Target: N-acetyltransferase domain-containing protein, MNGAEKAPVLQTERLILRPHVPQDLDDVAALWADPAVVKYIGGSPNTREQSWARLLRNIGHWQALGFGYWVVCDRADGHFLGEVGFAQFKRAIEPALPDIPEAGWVLAQRAHGRGVAAEAVSCMHSWADKDRDWPQTCCIIDPDHVASLKVAQKHGYRIEGQARYYDAPISVLLRQRGV
Starting design, a 72-residue minibinder: SELEARVERAAKAMVKQMKKQGVTPTPEQIARLKEAIAIRIKKAGPKSLRSLMEQYEEGFLNLEELIEKLAQ

Here is the predicted structure of the unmutated complex.
């Protein structure tokens, strides 16, 4: 396997998706410390130490598995807008998720309501369909997070069922690879 | 009760994950964990358990620290 592999740089009309670098710590920490951002994904803001571990995991995930998360930046000015990508999280969800890549997207508040999530999610799935031969991907979404459910469903995800994540309900969605 | 059933299911899920990571809680630790889970659900709802348990999974909390934070 290519142990030094990192995220390819992708571009859209308004966005750049690029590898994480250690210099992203301030932006990643601000993102994960924001209560509004984490409301539907555990609900507890991260400390800076926890964000550092997440940042390093995102870098290492590409090296270990050949896929992972991108940093999302505004193409015009380079400002950090969030993180999107695929991972294998090995979550303690019951019933267990399929052992397939899990899509996710976490965006800074300033990126909300501008179609940034949809644009980034479209970009990462186009990459996956072209450059990875994954028959399926999944995502998990809090059933109360209507905005994220809409983004997922626009990109071909359909609700497969409900699961429990430490007894809290979570929607499990599956997407078949685009032809 | 509904609360008791939720506490039992959540604790079972947490103990299962702890065992996967090489930790077998004692019966006393499990009783304390259940009490802490009940406190947390009452204060912040069942969805609040996930992030603390993720911190445990990632090594930022040990079992005693997890119990302590759940009860806060």
């Amino acid at each position: 396997m290519n142990g030094a592999e990192k995220a390819p740089v992708l571009q859209t009309e308004r966005l750049i998706l690029r590898p994480h670098v250690p210099q992203d710590l301030d932006d990643v920490a601000a993102l994960w410390a924001d209560p509004a951002v984490v409301k539907y994904i555990g609900g507890s803001p991260n400390t800076r130490e926890q964000s550092w571990a997440r940042l390093l995991r995102n870098i290492g995930h590409w090296q270990a598995l050949g896929f992972g998360y991108w940093v999302v930046c505004d193409r015009a000015d380079g400002h950090f807008l969030g993180e999107v990508g695929f991972a294998q999280f090995k979550r303690a969800i019951e019933p267990a998720l399929p052992d397939i890549p899990e899509a996710g997207w976490v965006l800074a508040q300033r990126a909300h309501g501008r179609g940034v999530a949809a644009e980034a999610v479209s970009c990462m799935h186009s990459w996956a369909d072209k450059d990875r031969d994954w028959p399926q991907t999944c995502c998990i979404i809090d059933p109360d997070h209507v905005a994220s459910l809409k983004v997922a469903q626009k990109h071909g995800y359909r609700i497969e069922g409900q699961a429990r994540y430490y007894d809290a309900p979570i929607s499990v969605l599956l997407r078949q690879r685009g032809v | 009760s509904e609360l008791e059933a939720r506490v039992e299911r959540a604790a079972k899920a947490m103990v299962k994950q702890m065992k996967k990571q090489g930790v077998t809680p004692t019966p006393e630790q499990i009783a304390r964990l259940k009490e802490a889970i009940a406190i947390r659900i009452k204060k912040a709802g069942p969805k609040s358990l996930r992030s603390l348990m993720e911190q445990y999974e990632e090594g930022f909390l040990n079992l005693e620290e997890l119990i302590e934070k759940l009860a806060q």

No binding has been measured for anything described here; structures, contacts and outcomes alike are computed predictions.

## Design 1: Met18 to Phe

The first substitution is on the binder's helix 1, where Met18 has no steady contact with the target. The new design performs on a par with the starting design in silico, so the starting design remains the working design. Phe18 finds no steady contact either, and the nearby Lys16 loses its salt bridge with the target's Glu94. Exchanging one greasy side chain for another away from the target plausibly changes little.

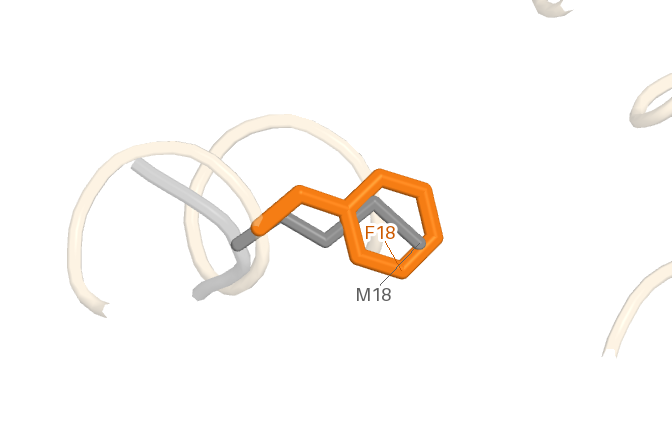
Close-up of Met18 to Phe, with the old side chain in gray and the new one in orange; target residues are blue in these views, but none is close enough to be drawn here. Only one of the repeated predictions is pictured each time, with dashes for its possible hydrogen bonds; the discussion ignores those that don't recur across predictions.

## Design 2: Gln17 to Arg

Also on helix 1, Gln17 lightly touches the target's Ala92 and Tyr166, both in loops. With Arg there, the design underperforms the working design in silico, and the substitution is dropped. The model cannot place Arg17 with confidence. One likely reason is charge: the target's Lys90 and Arg91 are close by, and a third positive group is poorly suited to that corner.

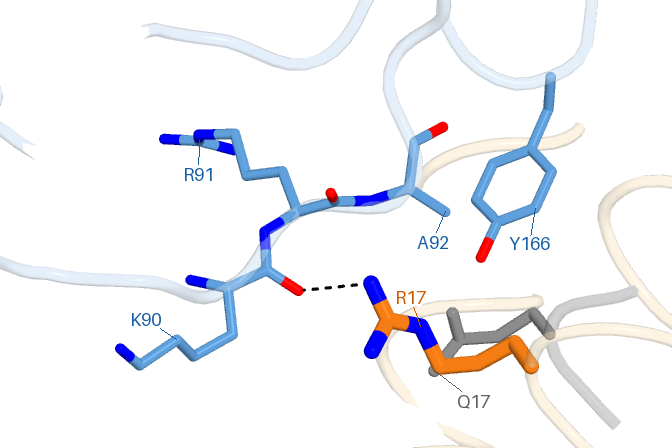
Close-up of Gln17 to Arg, with the target's Lys90, Arg91, Ala92 and Tyr166.

## Design 3: Glu57 to Asn

Glu57, on helix 3, forms a hydrogen bond with the target's Tyr166. The Asn version underperforms in silico and is not carried forward. Asn57 has no reliable predicted position, so the hydrogen bond can no longer be counted on. Asn is still polar but shorter, and may not reach the tyrosine as well.

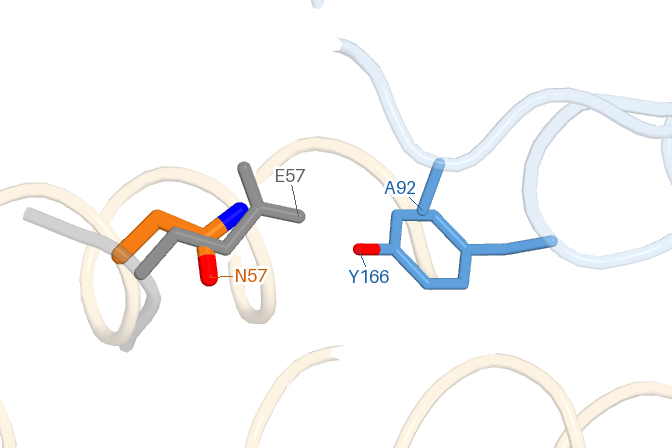
Close-up of Glu57 to Asn, with the target's Ala92 and Tyr166.

## Design 4: Arg6 to Ser

Near the start of helix 1, Arg6 only grazes the target's Asp167, despite their opposite charges. This single substitution outperforms the working design in silico, and Ser6 is carried forward. The small serine forms a hydrogen bond with Asp167. The binder's Arg9 already supplies a positive charge to that aspartate, so a compact polar partner may serve better here than a second long, charged one.

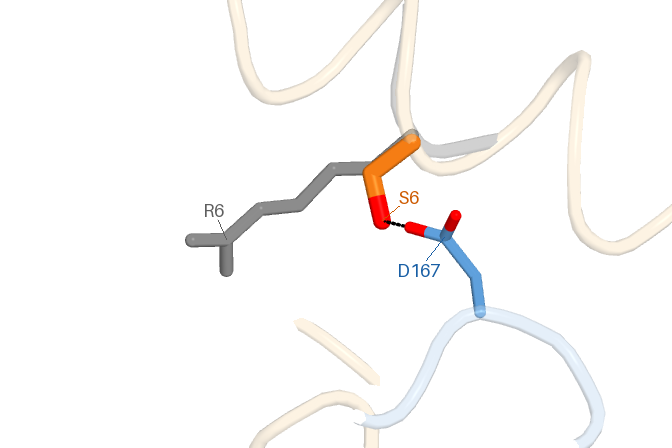
Close-up of Arg6 to Ser, with the target's Asp167.

## Design 5: Ser6 to Arg, Asn62 to Thr

One substitution restores the original Arg6, giving up Ser6's hydrogen bond with Asp167; the other changes Asn62, a loop residue with no steady target contact. The pair underperforms the working design in silico, so Ser6 and Asn62 stay. Arg6 again just brushes Asp167, Thr62 touches nothing steadily, and Lys47 loses its packing against the target's Ala168. The lost hydrogen bond is a reasonable suspect, though the pair does not isolate it.

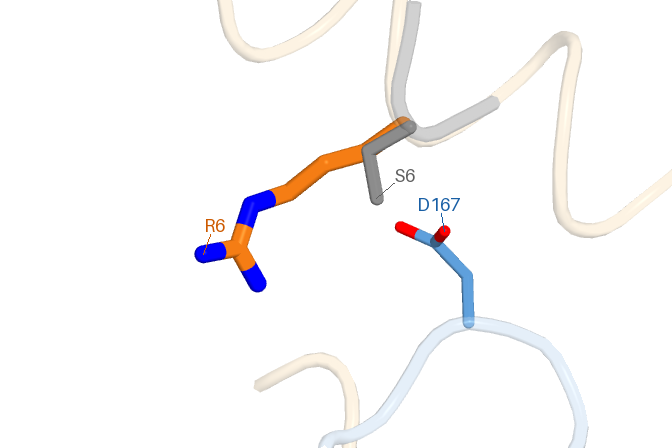
Close-up of Ser6 to Arg, with the target's Asp167.

## Design 6: Glu58 to Met

At the end of helix 3, Glu58 makes a salt bridge with Arg57 on a target helix. Replacing it with Met leaves the design level with the working design in silico, and Glu58 is kept. Met58 lightly touches the target's Gln50 and Ala53 instead. Its greasy contact may roughly make up for the missing charge pair.

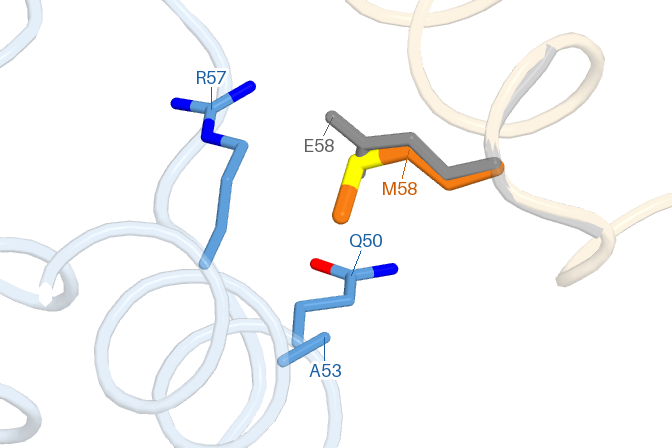
Close-up of Glu58 to Met, with the target's Gln50, Ala53 and Arg57.

## Design 7: Gln17 to Glu, Arg40 to His, Glu58 to Met

Met58 returns with two companions. Gln17 lightly touches Ala92 and Tyr166, Arg40 on helix 2 has no steady target contact, and Glu58 holds its salt bridge with the target's Arg57. Together the three outperform the working design in silico, and all are carried forward.

Glu17 touches the same two residues lightly, His40 touches nothing steadily, and Met58 now packs against Ala53. Elsewhere, Pro46 gains packing on Ala168, Leu49 on Tyr166 and Arg50 on Gly42, while Ser51 loses packing on Ser44 and Glu54 loses a hydrogen bond with Tyr165. Glu17's negative charge may suit the neighborhood of Lys90 and Arg91, but the gain cannot be assigned to any one substitution.

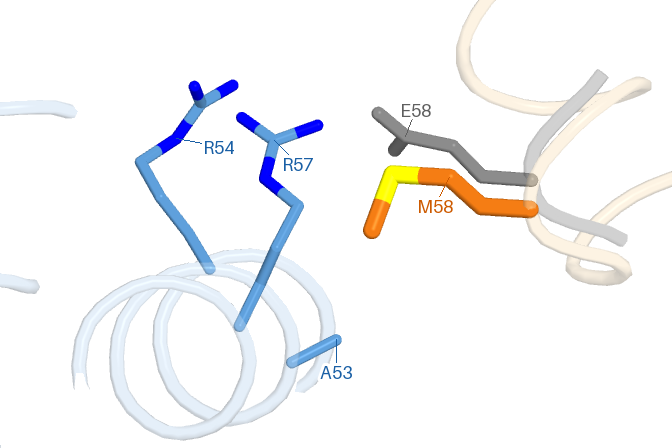
Close-up of Glu58 to Met, with the target's Ala53, Arg54 and Arg57.

## Design 8: Ala13 to Lys

Ala13, in the middle of helix 1, packs against the target's Tyr166. With Lys in its place, the design falls far short of the working design in silico, and Ala13 stays. The model finds no dependable position for Lys13. A long, charged side chain probably fits badly where a small, nonpolar one rests against an aromatic ring.

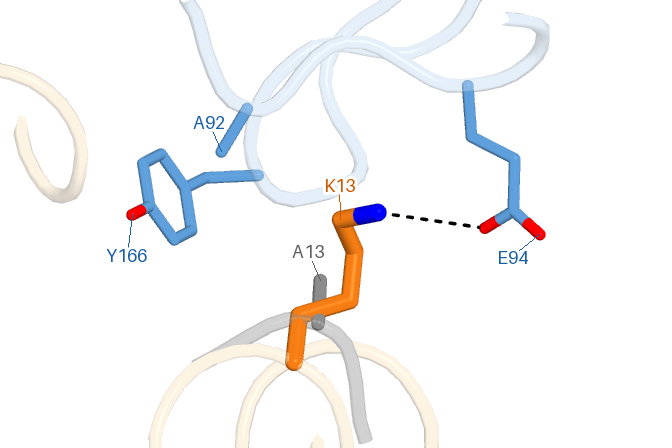
Close-up of Ala13 to Lys, with the target's Ala92, Glu94 and Tyr166.

## Design 9: Arg9 to His, Met14 to Trp, Lys47 to His

Arg9 packs on the target's Asp167 and forms a salt bridge with it, though it also sits near the like-charged Arg164. Met14 packs on Tyr166. Lys47, on helix 3, packs on Asp142 and Ala168 and makes salt bridges with Asp142 and Asp144. The triple substitution underperforms by a wide margin in silico, and none of it is kept. None of the three new side chains is placed confidently. Histidine carries less positive charge than arginine or lysine at neutral pH, which may weaken the pull toward the aspartates; Trp14's share is unknown.

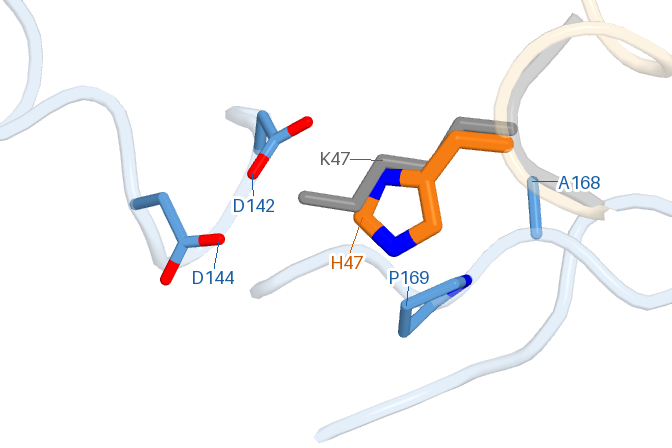
Close-up of Lys47 to His, with the target's Asp142, Asp144, Ala168 and Pro169.

## Design 10: Arg50 to Trp, Phe60 to Gln

Arg50, on helix 3, packs on the target's Ile41, Gly42, Tyr165 and Tyr166, with the like-charged Arg91 nearby. Phe60, in a loop, packs on Glu49, Gln50 and Ala53. The pair underperforms the working design in silico, so both original residues stay. Trp50 keeps all four packing contacts, while Gln60 keeps only Gln50, and Lys47 loses its packing on Ala168. Losing a broad, greasy ring at position 60 is the likelier cost, but the two substitutions are not separated.

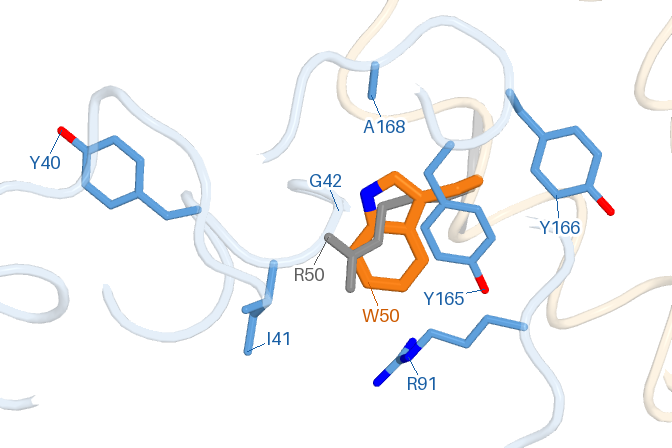
Close-up of Arg50 to Trp, with the target's Tyr40, Ile41, Gly42, Arg91, Tyr165, Tyr166 and Ala168.

## Design 11: Gln21 to Leu, Ile37 to Val

Gln21 on helix 1 and Ile37 on helix 2 both lack steady contact with the target. The double substitution outperforms the working design in silico, and both changes are carried forward. Leu21 and Val37 make no steady target contact either; the one gain is that Glu17 now packs on Tyr166. The contacts do not explain how these two changes bring that about, or which matters more.

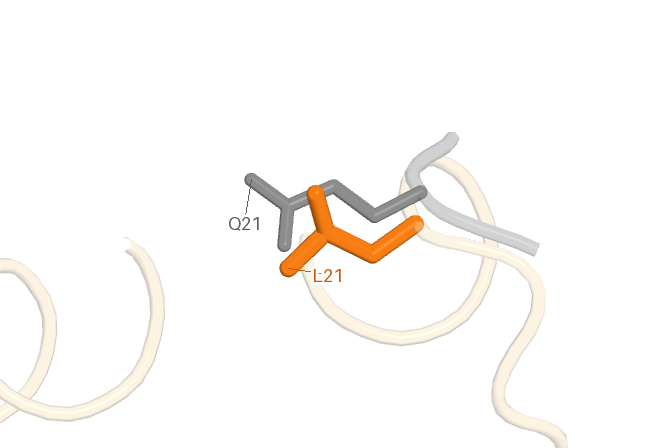
Close-up of Gln21 to Leu; no target residue is close enough to be drawn.

## Design 12: Met14 to Ala, Glu17 to Thr

Both residues face the target from helix 1: Met14 packs on Tyr166, and Glu17 on Ala92 and Tyr166. The pair underperforms heavily in silico, and Met14 and Glu17 remain. Ala14 scarcely reaches Tyr166, while Thr17 makes a hydrogen bond with it. Arg50 loses packing on Gly42 and Tyr166, and the binder's Glu54 loses its salt bridge with the target's Arg57. Alanine offers the tyrosine much less surface than methionine, a plausible part of the loss.

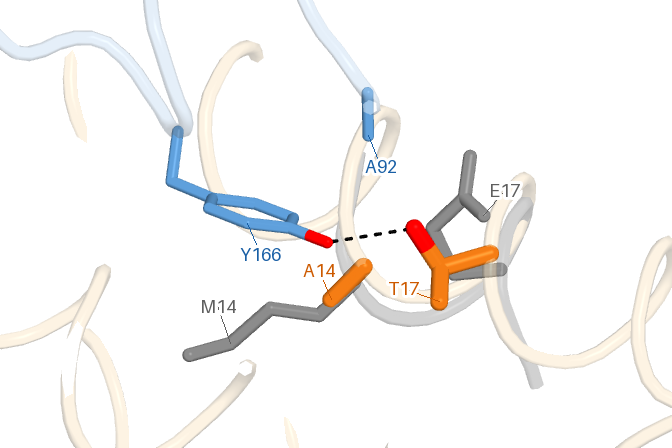
Close-up of Glu17 to Thr and Met14 to Ala, with the target's Ala92 and Tyr166.

## Design 13: Ser51 to Arg, Glu54 to Arg, Gln55 to Glu

These three neighbors lie on helix 3. Ser51 packs on the target's Gly42, Glu54 makes salt bridges with the target's Arg54 and Arg57, and Gln55 packs on Gln50. Replacing all three makes the design underperform severely in silico, and none is carried forward. No new side chain has a trustworthy position. At position 54, a positive charge now faces two target arginines, so repulsion is a likely contributor.

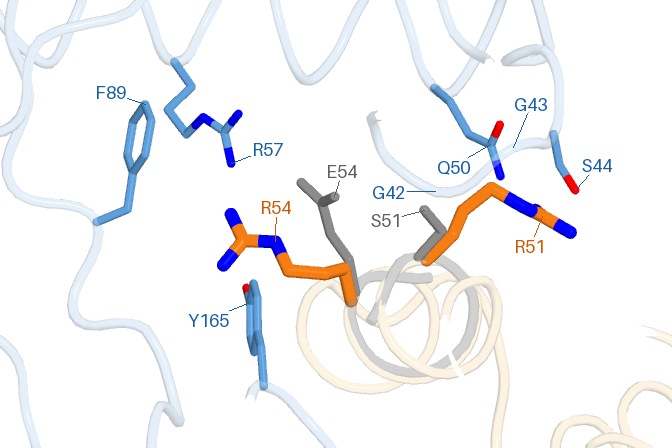
Close-up of Ser51 to Arg and Glu54 to Arg, with the target's Gly42, Gly43, Ser44, Gln50, Arg57, Phe89 and Tyr165.

## Design 14: Ser6 to Ala, Glu17 to Asn

Ser6 holds its hydrogen bond with Asp167, and Glu17 packs on Ala92 and Tyr166. With both replaced, the design trails the working design by a large margin in silico, and both residues are retained. Ala6 only skims Asp167; Asn17 still packs on Ala92 and adds a hydrogen bond with Tyr166. Alanine's side chain cannot hydrogen-bond to the aspartate, which may matter, but Asn17 also removes a negative charge.

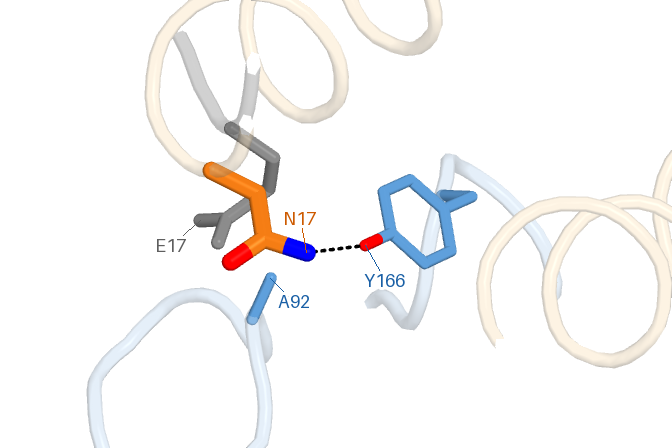
Close-up of Glu17 to Asn, with the target's Ala92 and Tyr166.

## Design 15: Leu49 to Val, Phe60 to Tyr

Leu49, on helix 3, packs on Tyr166, and Phe60 packs on Glu49, Gln50 and Ala53. This pair underperforms by a wide margin in silico, so Leu49 and Phe60 stay. Neither new side chain is confidently placed. Valine is shorter than leucine and may fill the space beside Tyr166 less well; the effect of Tyr60's added hydroxyl cannot be told apart from it.

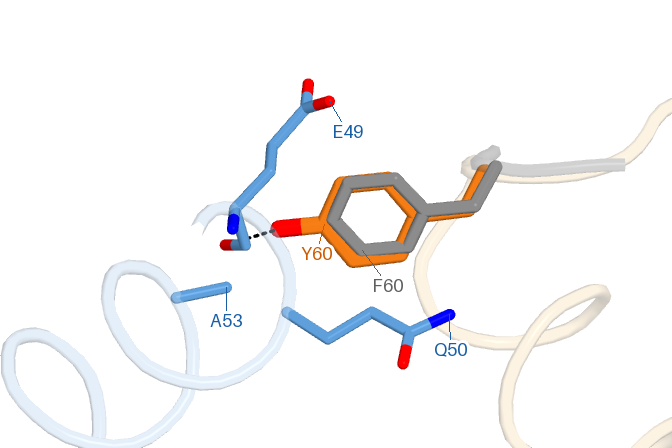
Close-up of Phe60 to Tyr, with the target's Glu49, Gln50 and Ala53.

## Design 16: Ala10 to Gly, Leu49 to Phe

Ala10, on helix 1, lightly touches Tyr166 and Asp167, while Leu49 packs on Tyr166. The combination is again far behind the working design in silico, and neither substitution is kept. Both new residues lack a confident placement. Phenylalanine is bulkier than leucine and may not fit the same space, though Gly10 could share the blame.

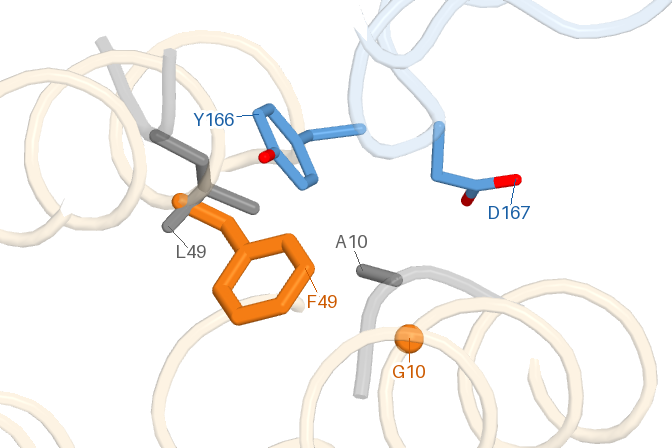
Close-up of Leu49 to Phe and Ala10 to Gly, with the target's Tyr166 and Asp167.

## Design 17: Lys16 to Arg, Leu49 to His

Lys16 lightly touches the target's Glu94 from helix 1, and Leu49 packs on Tyr166. The pair greatly underperforms in silico, leaving the working design unchanged. Neither Arg16 nor His49 settles into a reliable position. Since Arg16 preserves the positive charge, the polar histidine in a greasy contact is the more likely problem, without being proven so.

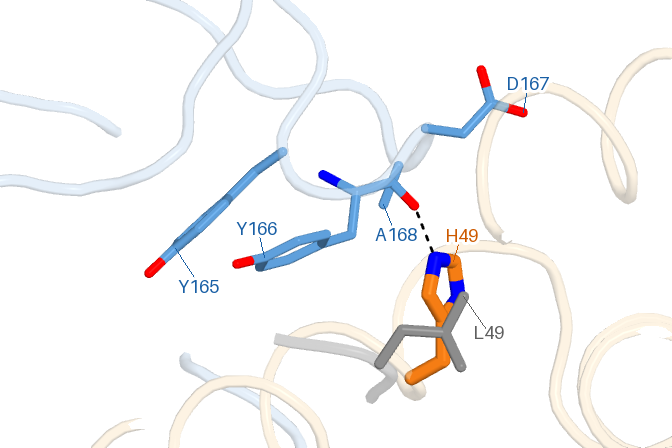
Close-up of Leu49 to His, with the target's Tyr165, Tyr166, Asp167 and Ala168.

## Design 18: Met18 to Phe, Leu70 to Ile

Phe18 is tried again, now with a substitution on helix 4. Neither Met18 nor Leu70 has steady contact with the target. The pair outperforms the working design in silico, and both changes are carried forward. Phe18 and Ile70 make no steady target contact, so the contacts do not explain the gain. Phe18 alone made no difference in the starting design, but the background has changed since then, so Ile70 cannot simply be given the credit.

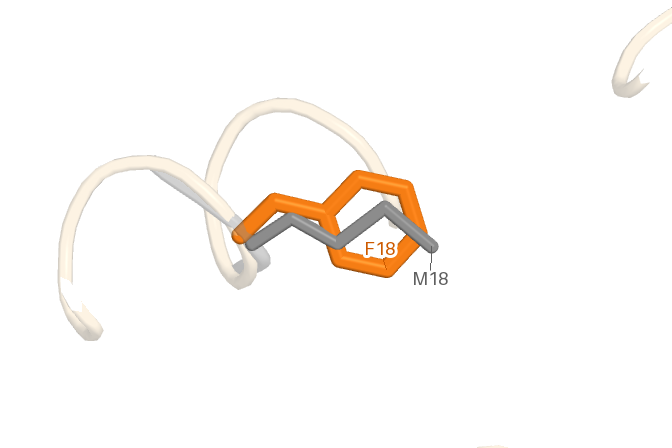
Close-up of Met18 to Phe; no target residue is close enough to be drawn.

## The final design

This last working design is the best overall, and it far outperforms the starting design in silico. It carries Ser6, Glu17, Phe18, Leu21, Val37, His40, Met58 and Ile70.

Final design: SELEASVERAAKAMVKEFKKLGVTPTPEQIARLKEAVAIHIKKAGPKSLRSLMEQYEMGFLNLEELIEKIAQ

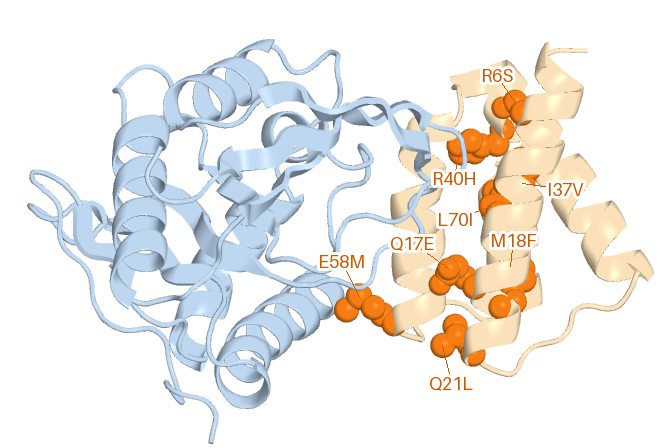
The whole final complex, with the target in pale blue, the binder in pale orange, and the side chains that differ from the starting design as orange spheres.

## What this target wants from a binder

The predictions favor a binder that surrounds Tyr166 with well-fitted, mostly nonpolar side chains. Ala13 should stay small: Lys there fails on its own. Met14 and Leu49 also appear to need their size and greasy character, as every replacement tried falls far behind, though always alongside other changes. Position 17 favors Glu; Arg alone does worse, and Thr and Asn fail in pairs even though each forms a hydrogen bond with Tyr166. Glu57 is better left alone than shortened to Asn.

Charge should complement the target. Arg9 and Lys47 face its aspartates, and their joint replacement by His, together with a change at Met14, is costly. Glu54 faces Arg54 and Arg57, where a positive charge looks unwise. At position 6, a small side chain able to hydrogen-bond with Asp167 is favored over a long, charged one.

Phe60 seems to want a purely greasy ring against Glu49, Gln50 and Ala53, since Gln and Tyr both lose, each in a pair. Position 58 is more tolerant, accepting Glu or Met. Finally, substitutions that never touch the target can accompany predicted gains, so positions away from the interface are worth exploring too, even when the contacts cannot say why they help.